Side-chain swaps in a nanobody against a COQ10 START domain protein

The target is the coenzyme Q-binding protein COQ10 START domain-containing protein from Dermatophilaceae.

Target sequence: MAVTLIRIVGARPPAVWAAVCDFAAHAHAMPRTTIWCDAGAPGVDWRFVARRRVGPLRVDDTMRITYWSPLGEGDEPESGHFELVREGPQLAGWAQIAVEPGPTRSSTRLTWREEVTSARLPLLTRPRVLRRAADVATARFFDHAIDHFSAAARSIEAGR

Starting nanobody, numbered sequentially rather than by an antibody scheme: DVQLVESGGGSVQAGGSLRLSCAASGRTSDLWRVAWFRQAPGKEREFVVAINRISGYTSYADSVKGRFTISVDNAKDTVYLQMNSLKPEDTAVYYCAAYLFGGGRTRSERYWGLGTQVTVSS

Predicted complex (target, then binder):
Amino acid sequence: MAVTLIRIVGARPPAVWAAVCDFAAHAHAMPRTTIWCDAGAPGVDWRFVARRRVGPLRVDDTMRITYWSPLGEGDEPESGHFELVREGPQLAGWAQIAVEPGPTRSSTRLTWREEVTSARLPLLTRPRVLRRAADVATARFFDHAIDHFSAAARSIEAGR
Amino acid sequence: DVQLVESGGGSVQAGGSLRLSCAASGRTSDLWRVAWFRQAPGKEREFVVAINRISGYTSYADSVKGRFTISVDNAKDTVYLQMNSLKPEDTAVYYCAAYLFGGGRTRSERYWGLGTQVTVSS
Repeated sequence: MAVTLIRIVGARPPAVWAAVCDFAAHAHAMPRTTIWCDAGAPGVDWRFVARRRVGPLRVDDTMRITYWSPLGEGDEPESGHFELVREGPQLAGWAQIAVEPGPTRSSTRLTWREEVTSARLPLLTRPRVLRRAADVATARFFDHAIDHFSAAARSIEAGR
Repeated sequence: DVQLVESGGGSVQAGGSLRLSCAASGRTSDLWRVAWFRQAPGKEREFVVAINRISGYTSYADSVKGRFTISVDNAKDTVYLQMNSLKPEDTAVYYCAAYLFGGGRTRSERYWGLGTQVTVSS
């Protein structure tokens, strides 16, 4: 089931957008992870792969952008939004990320929605009790990732 | 799929008020954002206001800030546009747009209503 996190980040939307969209730098938020990205700027059908090492094993998690509305463009230029899907081989799912002005001029409302399932065991998360436990664990993981993005955004804003 | 039905349009004198409704039905659980657009004769369709149903964030075009208010009734899957202090330049067909996130599909989808006429006479 989908997990929704909403956080107020103490950095302006352009800095938060820059931090979130630096997909290669996301490796700093995850242990033993490297990230490879397609050439060029992100956009629809642009891919990145997170490769995680678990002992001698390598697990690739391929993601493809399916919607791209960058901050500074379109009808709502103060907001940015993208969506992606996971293309496996072990994980399936999607993510939806929105960056919007926060309650103050120096803050950002970051919304992160995600559903991650195992392609091998999709029924494991269908029982309500197991689904709730999986949703909580996913929320805790992404809450830690958001803390990383928040720190990166504040560093960008400070010019460091 | 989502179907959108606008209502509440009509004619008013300048300075008057109207309340538009956009009722959504169908696959509304994926509905993430609702916006109002308008199109006056001879002009391109322009953005008026939007609400993010998840975050509660609202965004207004400069021309309507302070006069228009968007709200949502999630129990009825209905979005409202309260239009106050109406001006002749607000005359247009008003369209509701619903944004559905992809949710494991390859593309997000946007659905339009048929529109409702608003006429403001001076």

Nothing here is measured; every structure and every effect on binding is a model's prediction.

1. The first mutant makes two swaps, Y57H and G104D, in the starting design, the initial reference. Binder Tyr57, in CDR2, rests against target Glu100 and Pro101, while Gly104, in CDR3, grazes target Val85 and Trp94. Scoring the pair suggests much poorer binding. No reliable complex emerges, and the two effects cannot be separated.

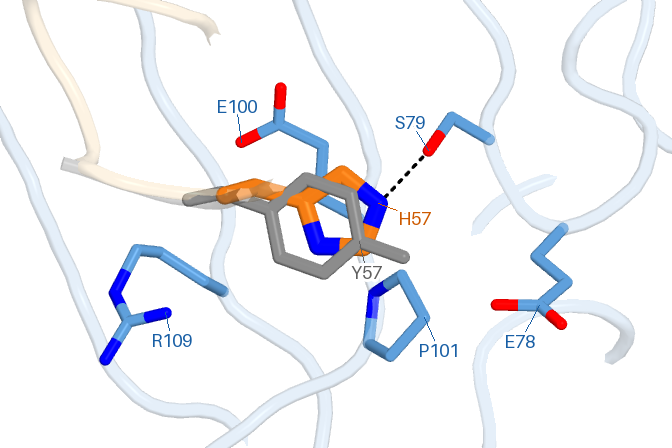
Y57H near target Glu78, Glu100 and Pro101, with the old side chain gray, the new one orange and target residues blue. The close-ups each come from a single predicted structure, whose polar contacts are dashed; the text counts only contacts that most of the models share.

2. N52F replaces a CDR2 asparagine that hydrogen-bonds to target Glu100. From what the model says, the swap likely diminishes binding sharply. The binder cannot be placed with confidence, plausibly because a bulky ring cannot supply that hydrogen bond.

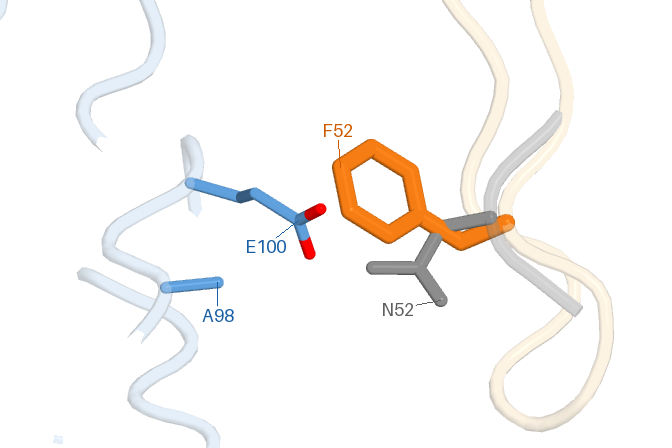
N52F laid onto the reference pose, beside target Ala98 and Glu100.

3. S55R and Y57R alter two CDR2 residues: Ser55 hydrogen-bonds to target Glu100, and Tyr57 lies against target Glu100 and Pro101. Together they are predicted to make the binder bind far worse. No dependable pose results. Although arginine complements glutamate in charge, two such long side chains may not fit here.

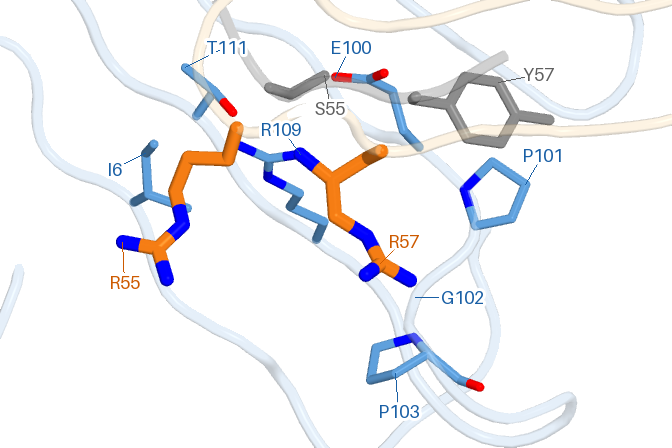
S55R and Y57R near target Glu100, Pro101 and Arg109.

4. R33Y exchanges the CDR1 arginine that forms a salt bridge with target Glu76. Scoring it suggests poorer binding. Tyr33 hydrogen-bonds to target Glu100 instead. Binder Trp32 and Tyr57 gain contacts, while Phe47, Ser59 and Ser108 lose their packing against target Asp75, Glu76 and Tyr67, respectively. The gains apparently do not repay the lost charge pair and packing.

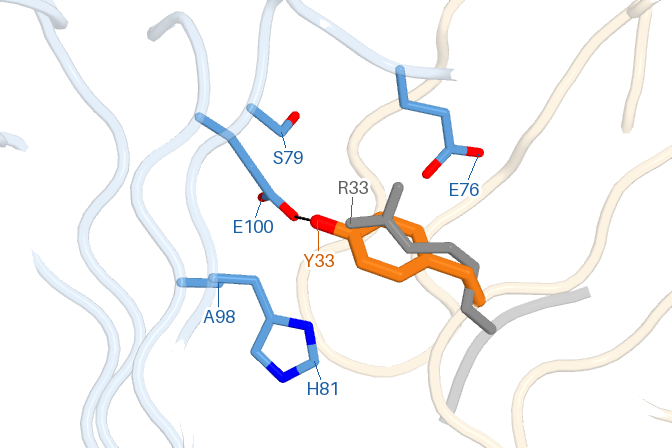
R33Y among target Glu76, His81 and Glu100.

5. S55R and G104M replace the serine bonded to target Glu100 and the glycine that skims target Val85 and Trp94. According to the model, the pair likely weakens binding greatly. There is no trustworthy pose to inspect. Sharing S55R with mutant 3 casts suspicion on that swap, although neither mutant isolates it.

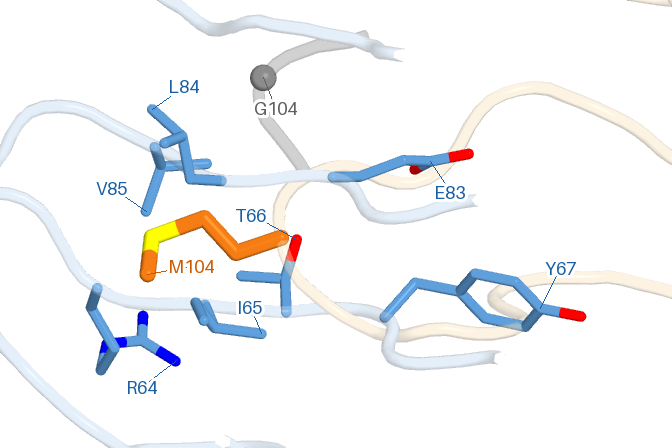
G104M laid onto the reference pose, near target Thr66, Glu83 and Val85.

6. F101Y adds a hydroxyl to the CDR3 ring that sits against target Trp94, Gln96 and Arg113. The binder is expected to bind worse. Tyr101 keeps those partners, but binder Ile54 loses contact with target Arg113. The added polar group may be awkward to accommodate, disturbing nearby packing.

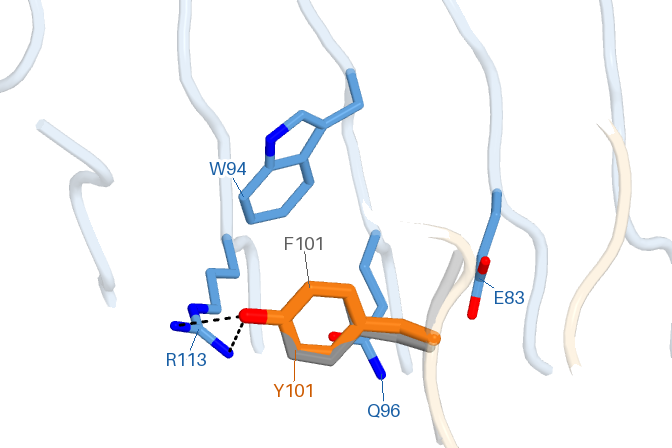
F101Y with target Glu83, Trp94, Gln96 and Arg113.

7. Y57E puts an acid in place of the ring lying on target Glu100 and Pro101. Scoring the swap suggests weaker binding. The pose shifts as Glu57 forms a salt bridge with target Arg109, and binder Arg110 another with target Asp75. Losing the ring's packing and the bond from binder Ser55 to target Glu100 probably outweighs these gains.

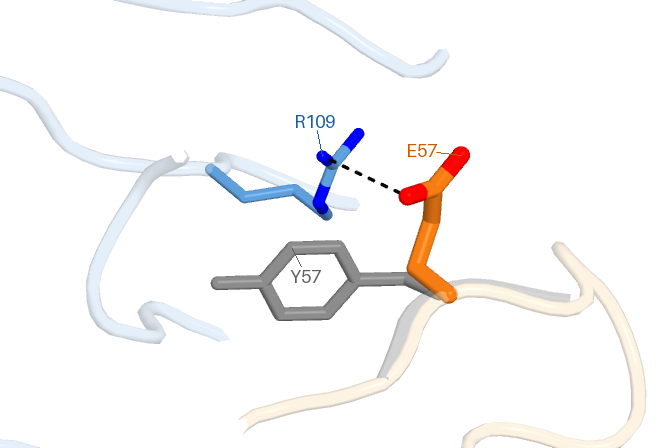
Y57E beside target Arg109, with the reference binder laid onto the new pose.

8. S59R lengthens a CDR2 residue that touches target Glu76. From what the model says, it likely has little effect on binding. Arg59 forms a salt bridge with target Glu78 and binder Tyr99 gains contacts, but framework Phe47 leaves target Asp75. The changes may offset one another, and the starting design remains the reference.

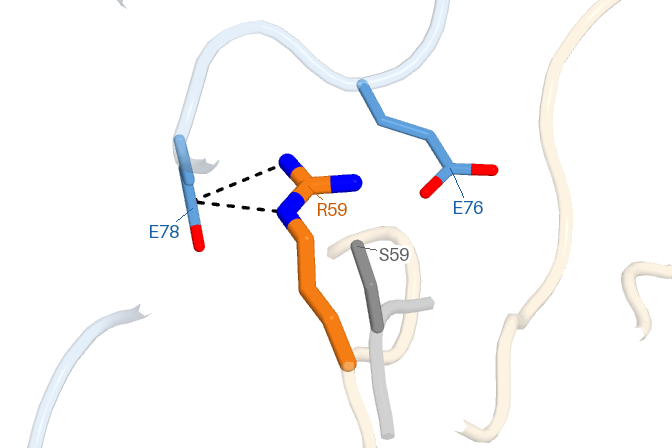
S59R with target Glu76 and Glu78.

9. G104R gives a long, basic side chain to the CDR3 position that only brushes target Val85 and Trp94. It is predicted to make the binder bind better. Arg104 forms a salt bridge with target Glu115, and the benefit probably comes from reaching surface that glycine cannot. This mutant becomes the reference.

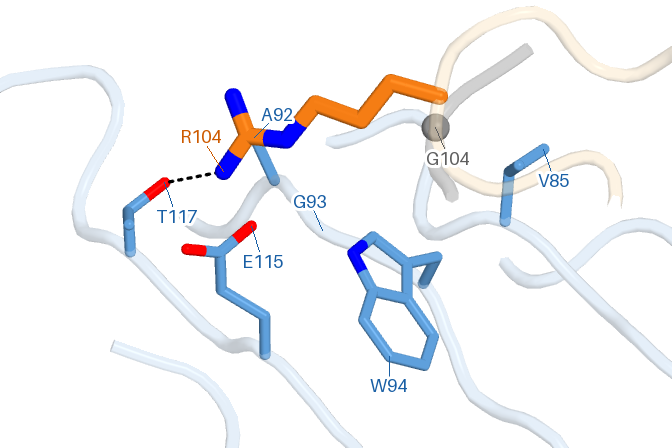
G104R among target Val85, Trp94 and Glu115.

10. L31I changes a CDR1 leucine with no lasting target contact. Scoring it suggests essentially unchanged binding. Ile31 likewise finds no steady partner, as might be expected of a conservative swap outside the contact surface. It is not kept.

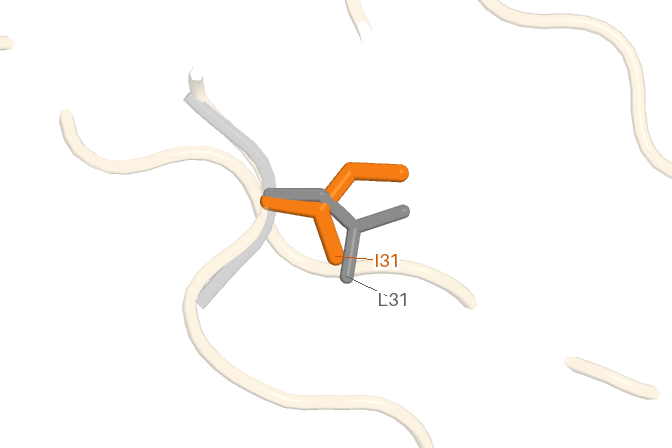
L31I, with no target residue near enough to draw.

11. R33K substitutes lysine for the arginine paired with target Glu76. The model indicates that this likely enhances binding. Lys33 preserves the salt bridge, and binder Ser59 now hydrogen-bonds to the same glutamate instead of merely touching it. The slimmer cation may leave room for both interactions. R33K joins G104R in the reference.

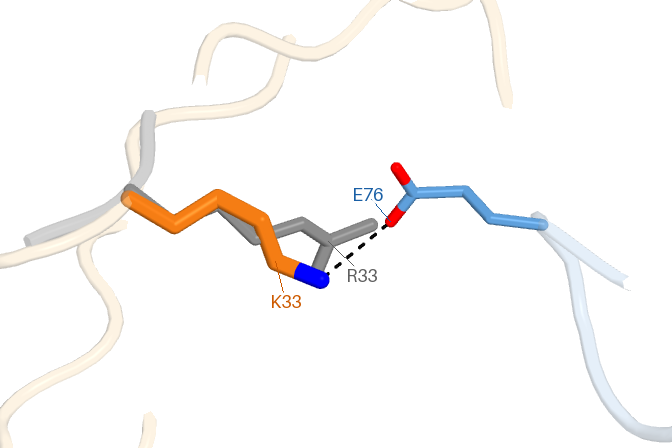
R33K beside target Glu76.

12. Y57K places a flexible cation where tyrosine meets target Glu100 and Pro101. The binder is predicted to bind far worse. No credible pose is found, suggesting that a charge complementary to the nearby glutamates cannot stand in for the tyrosine.

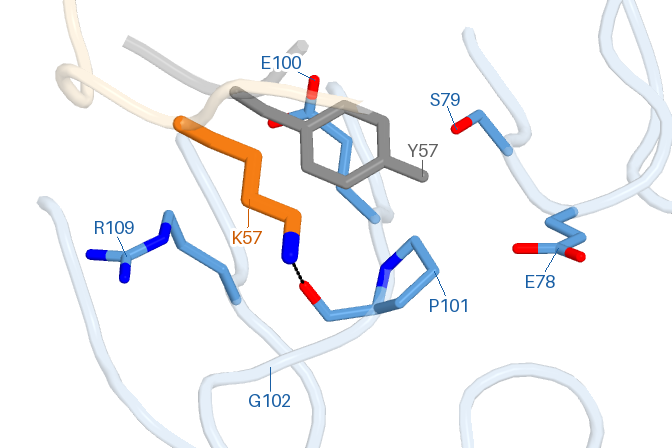
Y57K near target Glu78, Glu100, Pro101 and Arg109.

13. S59Y replaces the serine now hydrogen-bonded to target Glu76. Scoring the swap suggests about the same binding. Tyr59 spreads over target Glu76, Pro77 and Glu78, and binder Thr106 reaches target Thr66 and Val85. Added packing seems to balance the lost bond, and the reference keeps serine.

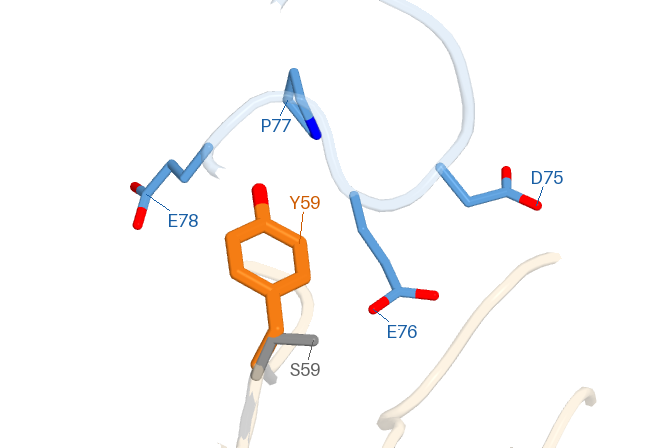
S59Y alongside target Asp75, Glu76, Pro77 and Glu78.

14. N52L trades the amide bonded to target Glu100 for a hydrocarbon of similar size. From what the model says, binding likely falls steeply. The pose is uncertain, as with N52F, which points to lost hydrogen bonding rather than bulk alone.

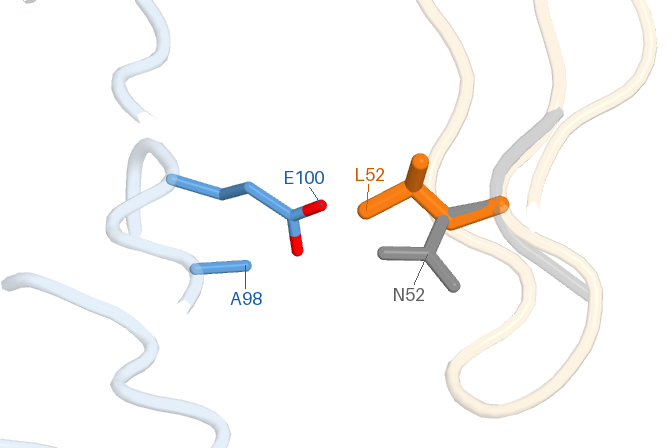
N52L laid onto the reference pose, beside target Ala98 and Glu100.

15. Y57F removes the hydroxyl from the ring resting on target Glu100 and Pro101. The binder is expected to bind worse. Phe57 retains that packing, and binder Arg104 gains a hydrogen bond to target Thr117, so the contacts do not explain the decline. The hydroxyl, which reaches target Glu78 in mutant 4, may contribute.

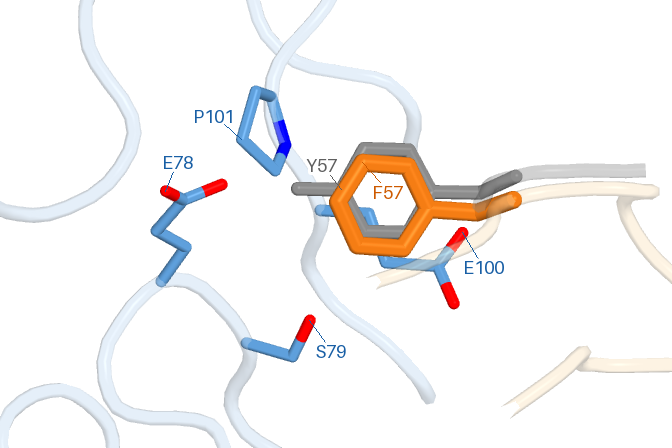
Y57F with target Glu78, Ser79, Glu100 and Pro101.

16. S55T adds a methyl group to the serine bonded to target Glu100. Scoring it suggests much poorer binding. Thr55 keeps the bond and touches target Arg109, while framework Phe37 loses target Asp75. These modest changes hardly account for so large an effect, though the site may be too tight for a branched residue.

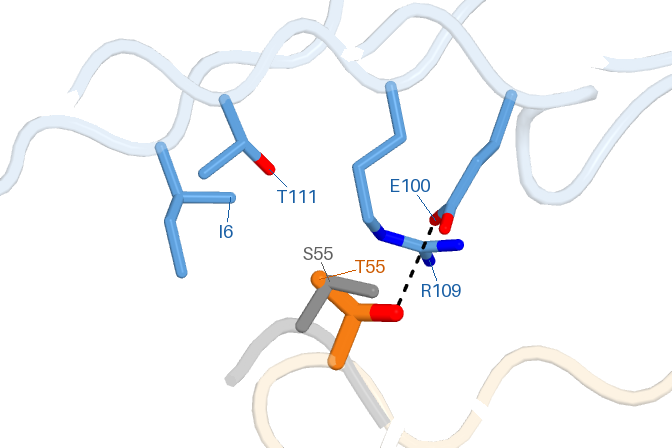
S55T among target Ile6, Glu100, Arg109 and Thr111.

17. R53L in CDR2 and E109Q in CDR3 neutralize two binder residues, neither in steady contact with the target. Together they are predicted to make the binder bind better. Neither new residue engages the target, and binder Gly102 and Ser108 lose contacts with target Glu83 and Tyr67, respectively. The contacts leave the gain unexplained, and neither swap can be credited alone. Both enter the reference.

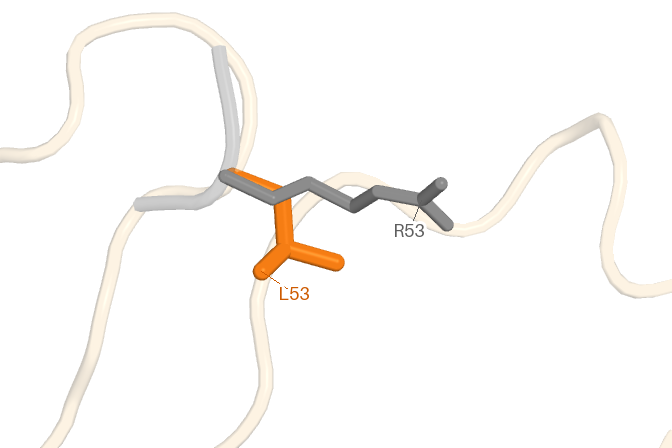
R53L, with no target residue near enough to draw.

18. Y57I replaces the tyrosine that lies on target Glu100 and Pro101 and, in this reference, hydrogen-bonds to target Glu78. Scoring the swap suggests far weaker binding. The model settles on no convincing pose; isoleucine is hydrophobic, but presumably lacks the flat ring and hydroxyl that suit this site.

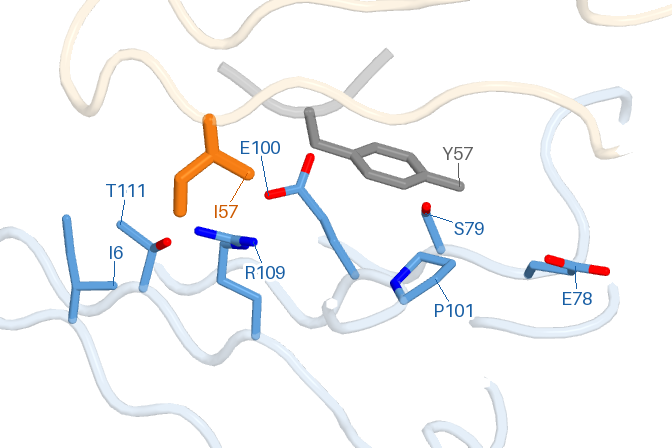
Y57I near target Glu78, Glu100, Pro101 and Arg109.

The best design is mutant 17, which carries R33K, R53L, G104R and E109Q. Its interface is modelled with confidence, and it is predicted to bind far better than the starting nanobody.

Final sequence: DVQLVESGGGSVQAGGSLRLSCAASGRTSDLWKVAWFRQAPGKEREFVVAINLISGYTSYADSVKGRFTISVDNAKDTVYLQMNSLKPEDTAVYYCAAYLFGGRRTRSQRYWGLGTQVTVSS

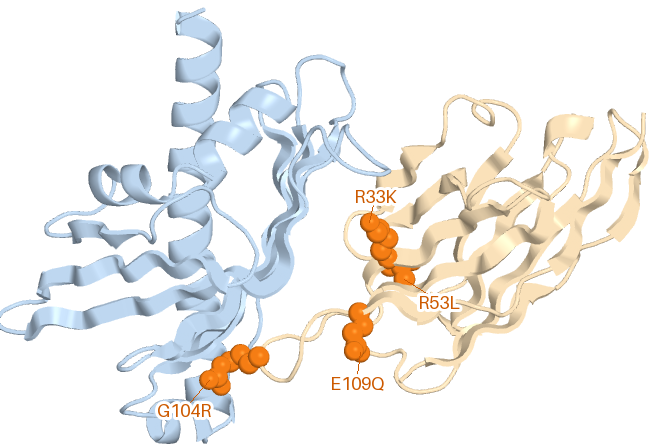
The whole final complex, with the target pale blue, the binder pale orange and side chains that differ from the start as orange spheres.

The predictions favor a binder that meets target Glu100 with compact hydrogen-bond donors, Asn52 and Ser55, and with Tyr57, whose ring covers target Glu100 and Pro101 while it bonds to target Glu78. At the target's acidic loop, they favor a cation at binder position 33 to pair with target Glu76, lysine more than arginine. Framework Phe37 and Phe47 lie against the same loop, and binder position 59 accepts serine, arginine or tyrosine about equally.

In CDR3, the model prefers phenylalanine to tyrosine at 101, against target Trp94 and Gln96, and arginine to glycine at 104. That arginine first pairs with target Glu115 but in the final design lies along target Val85, Ala92, Gly93 and Trp94, so its reach may matter as well as its charge. Binder Leu53 and Gln109 are favored as a pair. Binder Trp32, Ile54, Arg107 and Ser108 contact target His81, Arg113, Asp45 and Glu83, respectively, but remain untested.

The predictions argue against hydrophobic residues at binder position 52, enlarging Ser55, trading the cation at 33 for tyrosine, and every tested replacement of Tyr57, even one that makes a new salt bridge.